# Minibinder interface with a YbjN domain-containing protein

Target, a YbjN domain-containing protein from Alphaproteobacteria: MDFFSQNKIVSYANPIDCIEDHIYKFDVEPLRYTADHLGLKFNGSWSKYEIAIVWNETNKIINFSACYDFKNKIKITKEIYSLISSINEKINLGYFHYCSRHETIFFKYQVSTKGLNYMTLEQIEDFLSVVIKEFDRFFPIFLISFSKKNDEKFILRNSMLDRYGLA

Starting binder: SKVDLPFFSKEDQEKILKLLLIVRDTSNSDEKRQEGFYKAFAVVVNSGGDPTIKQLFEMGEAFIKIVKEPQN

Modelled complex:
């Protein structure tokens, strides 16, 4: 495809508009919060999650992010930092980090659009697939680690024990 | 059992497998699948010992394998 010779390509000044127009092919529930902020809710293997997609027009960066929504705030420890580092060694794109403001783990994937006039559907699919796959993949590992290091009742408070009991 | 969870006792492996099969079965409601997941992790929390990072990865990969196995 000759990038400079194409006259049928739909150009989006705001890539969030491009993503929103093409998201209907995915099993996600979209919610547009602002002109530059789209949320996508989806069901993973373990939980429901939300991806935040935020456009930074000044720097021409699209930020895909998700955070774990545990019912309790995570106490950061050396062991959790080591775990994050080890997980990041096993992924090719994006990264996990601890956010002290939110007191939880975020996954982020950032894409520069400098020098591009559009996003392809294939690019949108790839970006979403990366975030969905990696975030869902590592959820059980983080949950186990937090439950053994922060508060052993963490799982029990999030579990259905009050609804079902142990019997 | 076809589950390779060497960190856990045999009894705990069987409990975890049973609960993760509830998670894998897409005919179960979202609520029931979520409950199966949290109950499986309750067994993990109540088991002894502190796993190493390597053991955490092995457990996570085993759990994913059980839940995402295509032969449902």
């Amino acid at each position: 495809m000759d990038f400079f010779s194409q006259n049928k390509i739909v150009s989006y000044a705001n890539p969030i508009d491009c993503i929103e127009d093409h998201i209907y092919k995915f099993d996600v529930e979209p919610l547009r919060y602002t002109a530059d902020h789209l949320g996508l809710k989806f069901n993973g293997s373990w939980s429901k999650y939300e991806i935040a997609i935020v456009w930074n027009e000044t720097n021409k960066i699209i930020n895909f992010s998700a955070c774990y929504d545990f019912k309790n705030k995570i106490k950061i420890t050396k062991e959790i930092y080591s775990l994050i580092s080890s997980i990041n060694e096993k992924i090719n794109l994006g990264y996990f980090h601890y956010c002290s403001r939110h007191e939880t783990i975020f996954f982020k994937y950032q894409v520069s659009t400098k020098g591009l006039n559009y996003m392809t559907l294939e690019q949108i699919e790839d970006f979403l697939s990366v975030v969905i796959k990696e975030f869902d993949r590592f959820f059980p590992i983080f949950l186990i680690s937090f439950s053994k290091k922060n508060d052993e009742k963490f799982i029990l408070r999030n579990s259905m024990l009050d609804r079902y009991g142990l019997a | 059992s076809k589950v390779d969870l060497p960190f856990f006792s045999k009894e705990d492996q069987e409990k975890i497998l049973k609960l993760l099969l509830i998670v894998r079965d897409t005919s179960n409601s979202d609520e029931k699948r979520q409950e199966g997941f949290y109950k499986a992790f309750a067994v993990v929390v109540n088991s002894g010992g502190d796993p190493t990072i390597k053991q955490l990865f092995e457990m996570g990969e085993a759990f994913i394998k059980i839940v995402k196995e295509p032969q449902n």

All structures here are computed, so every effect on binding is a prediction rather than a measurement.

## Helices 2 and 3 and the loop between them

Trial 1 takes the starting binder as the reference and makes Q34L in helix 2, where the glutamine has no consistent contact with the target. The edit is predicted to diminish binding sharply. The variant cannot be placed reliably on the target, so contacts do not explain the loss.

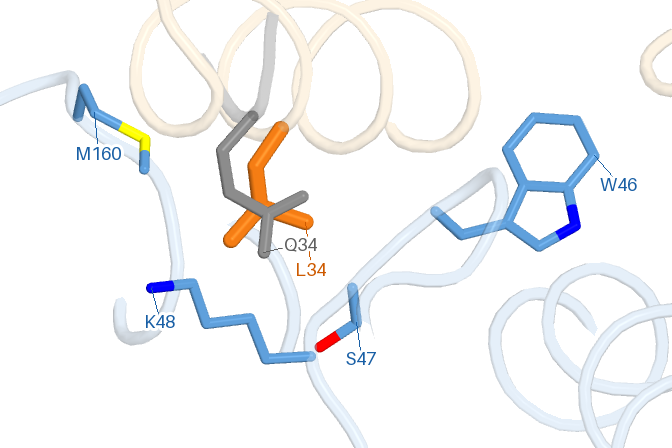
Q34L, laid onto the reference pose, with the old side chain in gray, the new one in orange and target W46, S47, K48 and M160 in blue. In every panel, a dashed line is a polar contact in that particular model; only those that persist from model to model count as bonds in the text.

Trial 2 makes L56Y in helix 3, replacing a leucine that rests against target I144. Predicted affinity is far lower, and again no dependable binding arrangement emerges. Tyrosine is larger and carries a hydroxyl, so it may fit poorly in a spot that suits a compact aliphatic side chain.

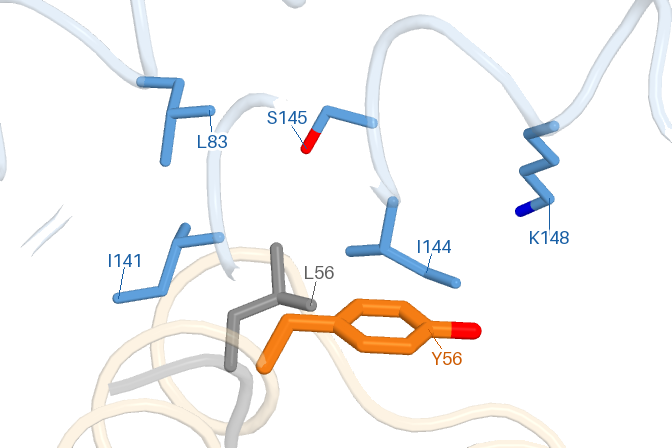
L56Y with target L83, I141, I144, S145 and K148.

Trial 3 makes G49V in the loop between the two helices, where the glycine only grazes target K148. This is predicted to boost binding greatly, and the variant becomes the reference. The valine has no lasting contact with the target, but the binder sits differently. Target P140 passes from binder F37's neighbor F41 to F37 itself, and F41 reaches target S147. Binder V44 loses its backbone hydrogen bond to target K148, and binder V45 leaves target E152. Valine restricts the backbone much more than glycine does, so the benefit may come from how the loop positions the helices.

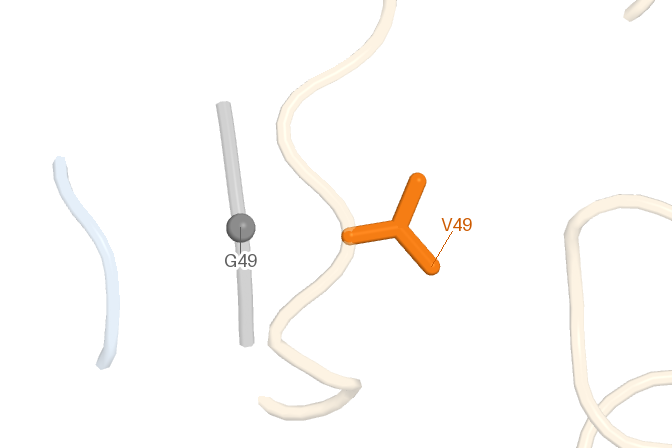
G49V, with no target residue near enough to be drawn.

Trial 4 combines Y38D in helix 2 with I53V in helix 3. In the reference, the tyrosine lies against target N158 and S159, and the isoleucine against target S82 and L83. Predicted affinity falls steeply. The binder moves, D38 has no stable partner, V53 meets target L83 and S86, and binder F37 loses target P140. Both side chains are smaller and probably cover the target less well, though their effects cannot be separated.

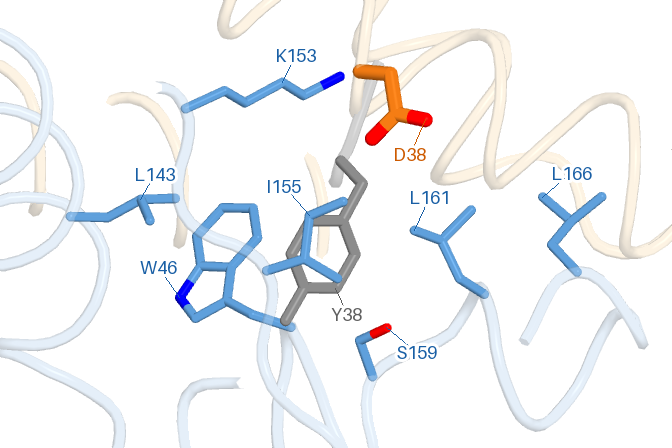
Y38D with nearby target residues, including W46, L143, I155 and S159.

Trial 5 pairs I53Q with F57V. Binder I53 touches target S82 and L83, while F57, a helical turn along, sits among target S86, I87, K90, F138 and I141. The pair is predicted to diminish binding severely, and the model settles on no reliable complex. Making one side chain polar while shrinking the other plausibly breaks up a shared hydrophobic patch.

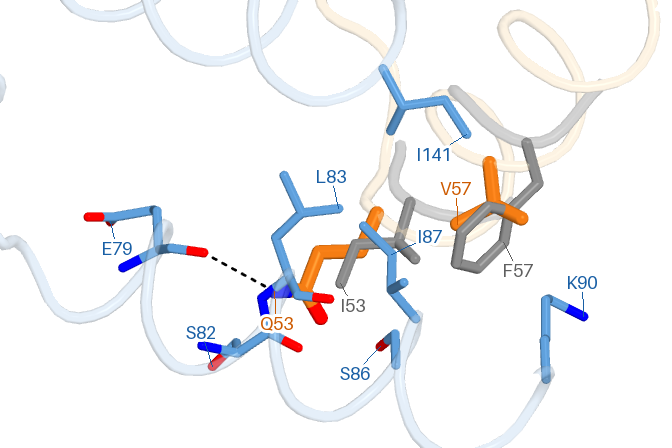
I53Q and F57V with target residues including S82, L83, S86, I87, K90 and I141.

## The C-terminal half of helix 2

Trial 6 makes F41M, where the phenylalanine contacts target L143, I144, S147 and F154. Predicted affinity is much higher, and F41M joins G49V in the reference. The methionine keeps target L143 and I144 and exchanges S147 and F154 for P140 and I155. Its flexible, nonpolar chain may follow this uneven hydrophobic surface more easily than a rigid ring.

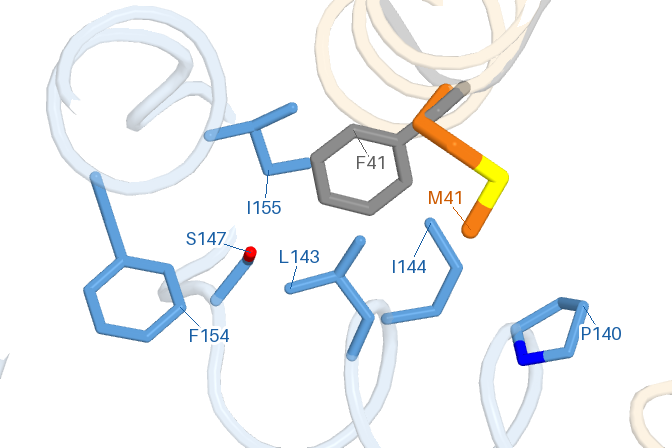
F41M with target P140, L143, I144, S147, F154 and I155.

Trial 7 makes A42K, at an alanine that only skims target E152, I155 and L156. Predicted affinity is essentially unchanged, and the edit is not kept. The lysine just brushes target L156. The backbones of binder V45 and V49 gain hydrogen bonds to target K148, while binder M41, M59 and K68 lose their links to target I155, I144 and S45, respectively. Position 42 seems peripheral enough to tolerate a long, charged side chain.

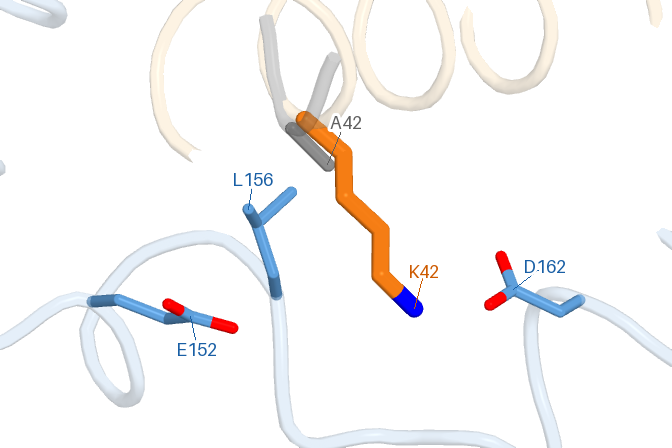
A42K with target E152, L156 and D162.

Trial 8 makes V44I, enlarging a valine that leans on target I144. Binding is predicted to stay about the same, so the reference keeps valine. The isoleucine meets the same target residue, and contacts elsewhere are both gained and lost. There appears to be room for the extra carbon but little to gain from it.

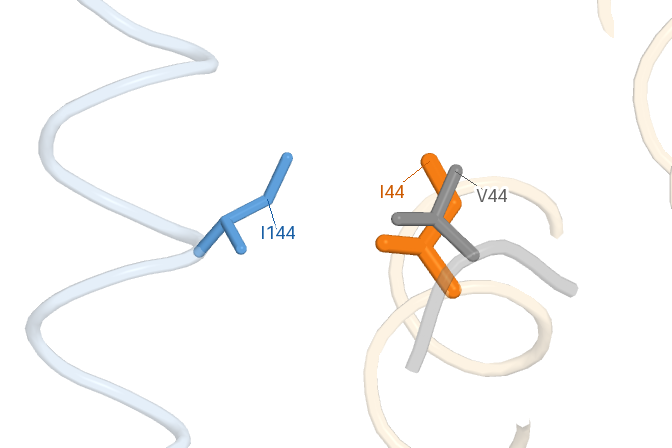
V44I beside target I144.

Trial 9 makes N46H, where the asparagine has only marginal contact with target N150 and E152. Predicted affinity holds level, and the reference stands. The histidine finds no regular partner, although the backbone of binder V49 gains a hydrogen bond to target K148. That bond also appears in the previous two trials, which suggests it is not enough to improve the interface.

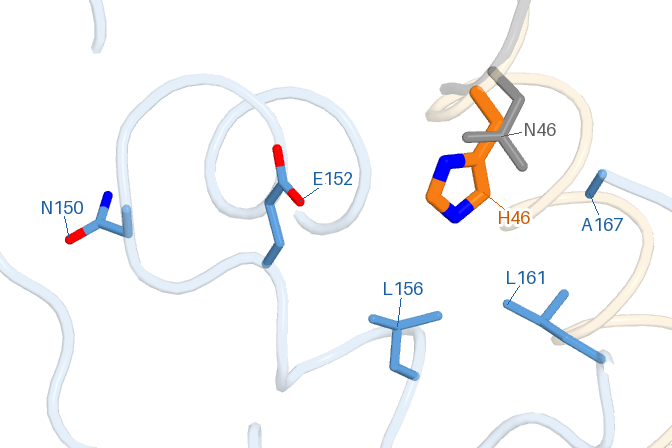
N46H with target N150, E152, L156, L161 and A167.

## The start of helix 2 and the central contacts

Trial 10 combines E31F with F57D. Binder E31 does not engage the target consistently, whereas F57 fills the site formed by target S86, I87, K90, F138 and I141. Together the edits are predicted to diminish binding greatly. F31 stays unengaged. D57 forms salt bridges with target K90 and R137 but gives up S86, I87, F138 and I141. Charge pairing probably cannot repay the loss of a buried ring, though E31F may also contribute.

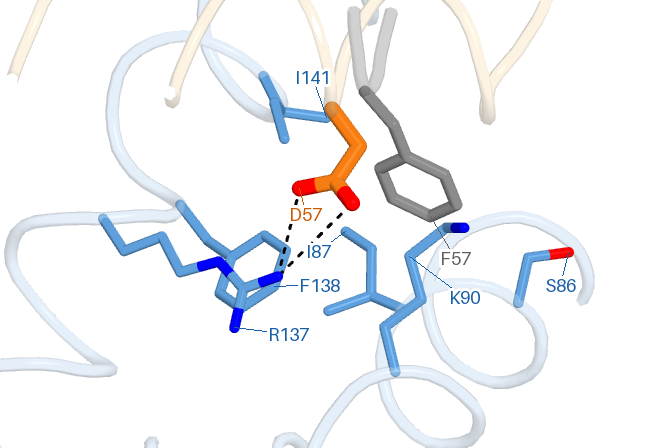
F57D with target S86, I87, K90, R137, F138 and I141.

Trial 11 makes D30F and Y38Q. The aspartate forms a salt bridge with target K48, and the tyrosine now lies against target L143, I155, N158 and S159. Predicted affinity is higher, and both edits enter the reference. F30 rests on target N43, S47 and K48, while Q38 touches target L156 and hydrogen-bonds to S159. Elsewhere, binder I64 gains target R137, and binder M41 and M59 lose target P140 and I144, respectively. The gain could come from the ring's broader contact, the new hydrogen bond or both, since neither edit is tested alone.

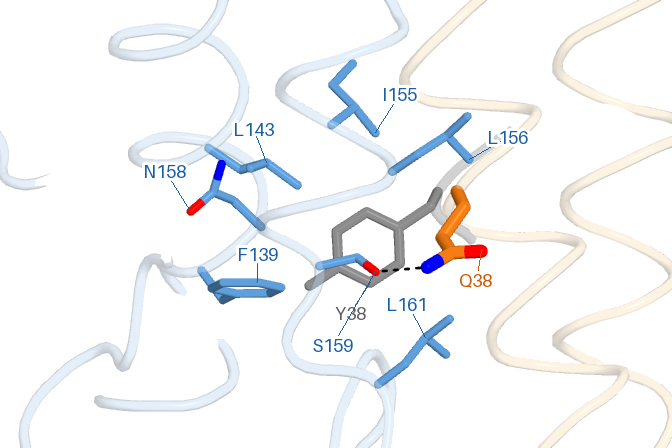
Y38Q with target residues including L143, I155, L156, N158 and S159.

Trial 12 pairs F30L with L56R. The phenylalanine covers target N43, S47 and K48, and the leucine sits against target I141 and I144. Predicted affinity is far lower. In the repositioned binder, L30 retains only target N43. R56 leaves target I141, runs along I144 and S145, and hydrogen-bonds to the backbone of S147. Binder V44 also loses target I144. A charged group is probably unwelcome in this nonpolar spot, but the reduced contact at position 30 may share the responsibility.

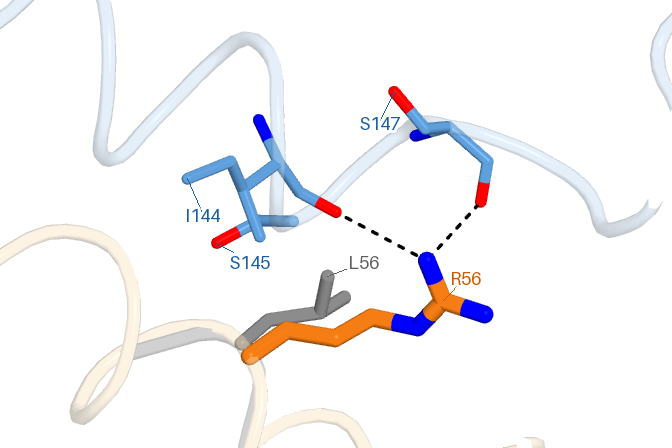
L56R with target I144, S145 and S147, the reference binder laid onto the new pose.

## Helix 3 and the middle of helix 2

Trial 13 makes I53N on its own, replacing the isoleucine that meets target S82 and L83. The edit is predicted to diminish binding sharply. The binder settles differently, with N53 now beside target K148, hydrogen-bonded to N150 and joined backbone to backbone with E152. These polar contacts lie on another part of the target, suggesting that the isoleucine helps hold helix 3 in place near target L83.

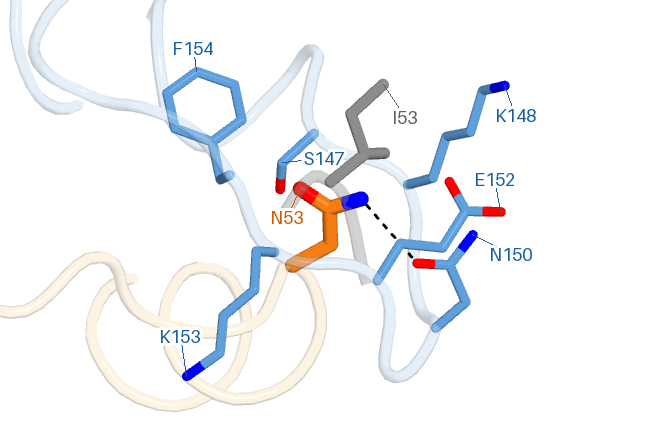
I53N with target residues including K148, N150 and E152, the reference binder laid onto the new pose.

Trial 14 combines D50N with F63L. The loop aspartate makes only glancing contact with target K148, and the phenylalanine lies against target W46. Predicted affinity is lower. N50 remains at the fringe of target K148, L63 contacts target P140 instead of W46, and binder L56 loses target I141. The missing aromatic contact with the tryptophan is a plausible cause, though removing the loop's charge could matter too.

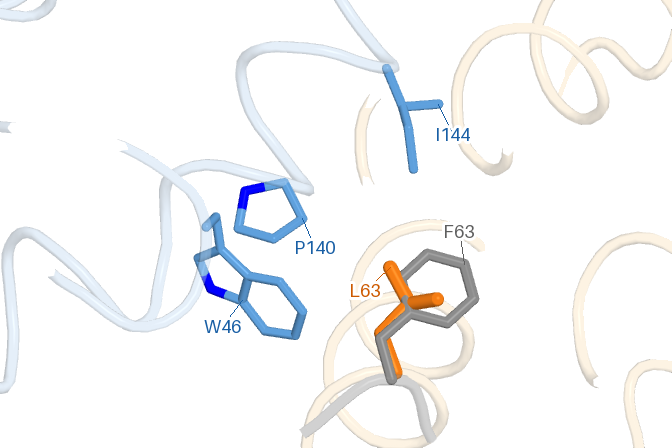
F63L with target W46, P140 and I144.

Trial 15 makes F57E alone, at the ring surrounded by target S86, I87, K90, F138 and I141. The result is a much lower predicted affinity. The glutamate hydrogen-bonds to target S86 and forms a salt bridge with K90, but no longer reaches I87, F138 or I141. This echoes the aspartate in trial 10 without a second edit to cloud the reading: the site appears to need its hydrophobic part covered, even when its polar residues find partners.

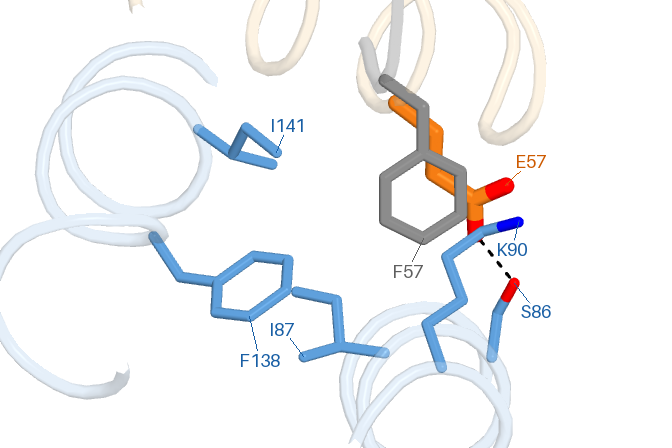
F57E with target S86, I87, K90, F138 and I141.

Trial 16 makes F8L and Q38N. Binder F8 lies in a loop with no persistent target contact, while Q38 touches target L156 and hydrogen-bonds to S159. Predicted binding is comparable to that of the reference, and neither edit is carried forward. L8 also stays out of the interface. N38 preserves the hydrogen bond and contacts target M160 in place of L156, so an amide of either length seems able to serve here.

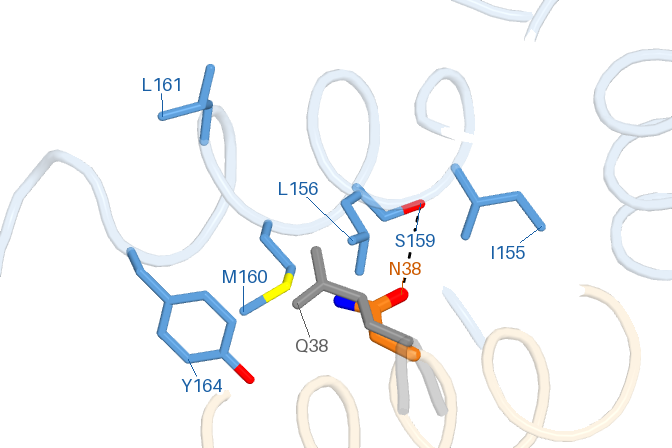
Q38N with target residues including I155, L156, S159 and M160.

Trial 17 pairs F37D with L56F. The phenylalanine nestles among target W46, F139, P140 and L143, and the leucine contacts target I141 and I144. These edits are predicted to diminish binding severely, and no trustworthy placement of the binder results. A carboxylate would be costly to bury among those nonpolar residues, and a ring at position 56 may fit poorly, as the tyrosine in trial 2 suggests. Either edit could account for the loss.

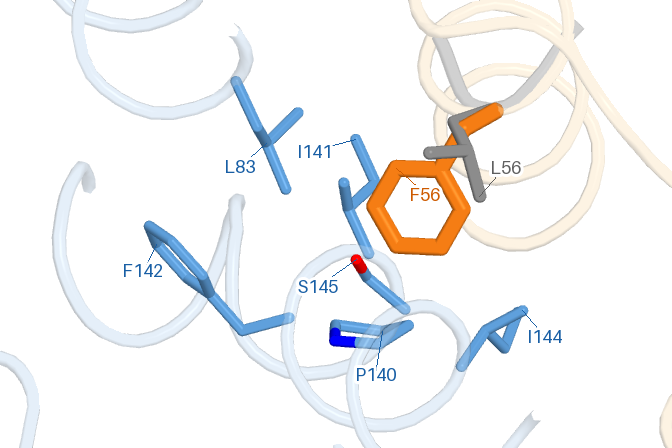
L56F, laid onto the reference pose, with target residues including L83, P140, I141 and I144.

Trial 18 makes L56Q alone, again replacing the leucine against target I141 and I144. Predicted affinity drops far below that of the reference. The glutamine keeps only target I144. Binder V45, I53 and F57 lose target S147, S82 and F138, respectively, and gains such as a salt bridge from binder K68 to target D136 do not compensate. Glutamine is close to leucine in size, so polarity as well as shape probably matters here.

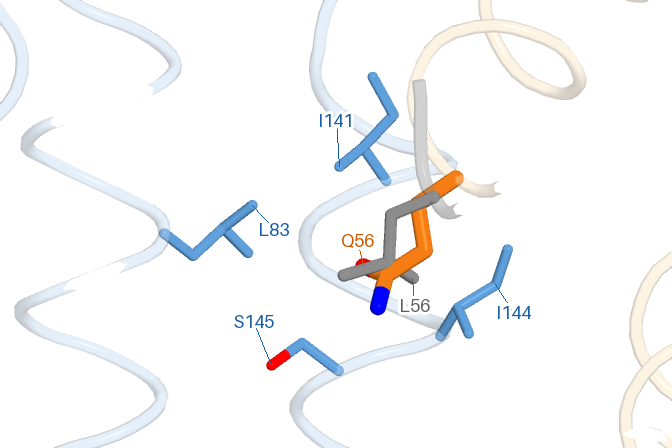
L56Q with target L83, I141, I144 and S145.

## The interface as a whole

The best design of the series is the trial 11 variant, which carries D30F, Y38Q, F41M and G49V. Its predicted affinity is far higher than that of the starting binder, and its interface is modeled with confidence.

Final binder: SKVDLPFFSKEDQEKILKLLLIVRDTSNSFEKRQEGFQKAMAVVVNSGVDPTIKQLFEMGEAFIKIVKEPQN

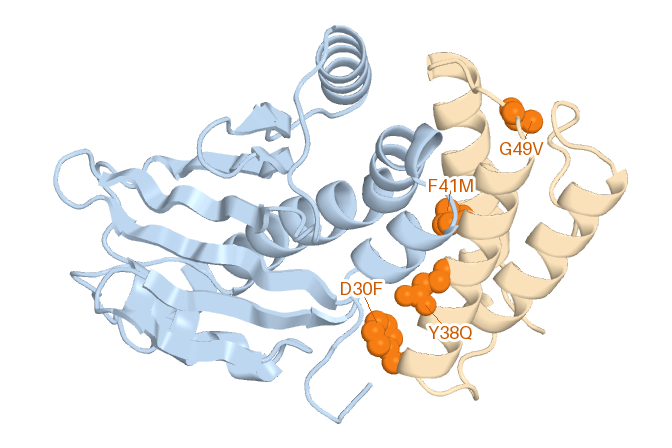
The final complex, with the target in pale blue, the binder in pale orange and the side chains that differ from the start as orange spheres.

The predictions favor a largely hydrophobic face built from helices 2 and 3. The clearest preferences are on helix 3: isoleucine at 53 against target S82 and L83, leucine at 56 against target I141 and I144, and phenylalanine at 57 reaching target I87, F138 and I141. At each, a single polar replacement is enough to lower predicted affinity greatly.

On helix 2, the predictions prefer flexible methionine to phenylalanine at 41, facing target L143 and I144, and accept valine or isoleucine at 44. Binder V23, F37, F63 and V67 gather around target W46, and both rings look worth keeping, although each is changed only alongside another edit. Phenylalanine at 30 and an amide at 38 that hydrogen-bonds to target S159 are favored as a pair. Valine is strongly favored over glycine at 49, probably through loop shape, while the edits at 42 and 46 make little predicted difference.

The predictions argue against polar or charged residues at 53, 56 and 57, aromatic rings at 56, and trading hydrophobic contact for salt bridges at 57. Aspartate at 37 or 38 is also suspect, on the evidence of paired edits. Positions without a lasting target contact need care too, since Q34L and G49V both have large predicted effects, in opposite directions.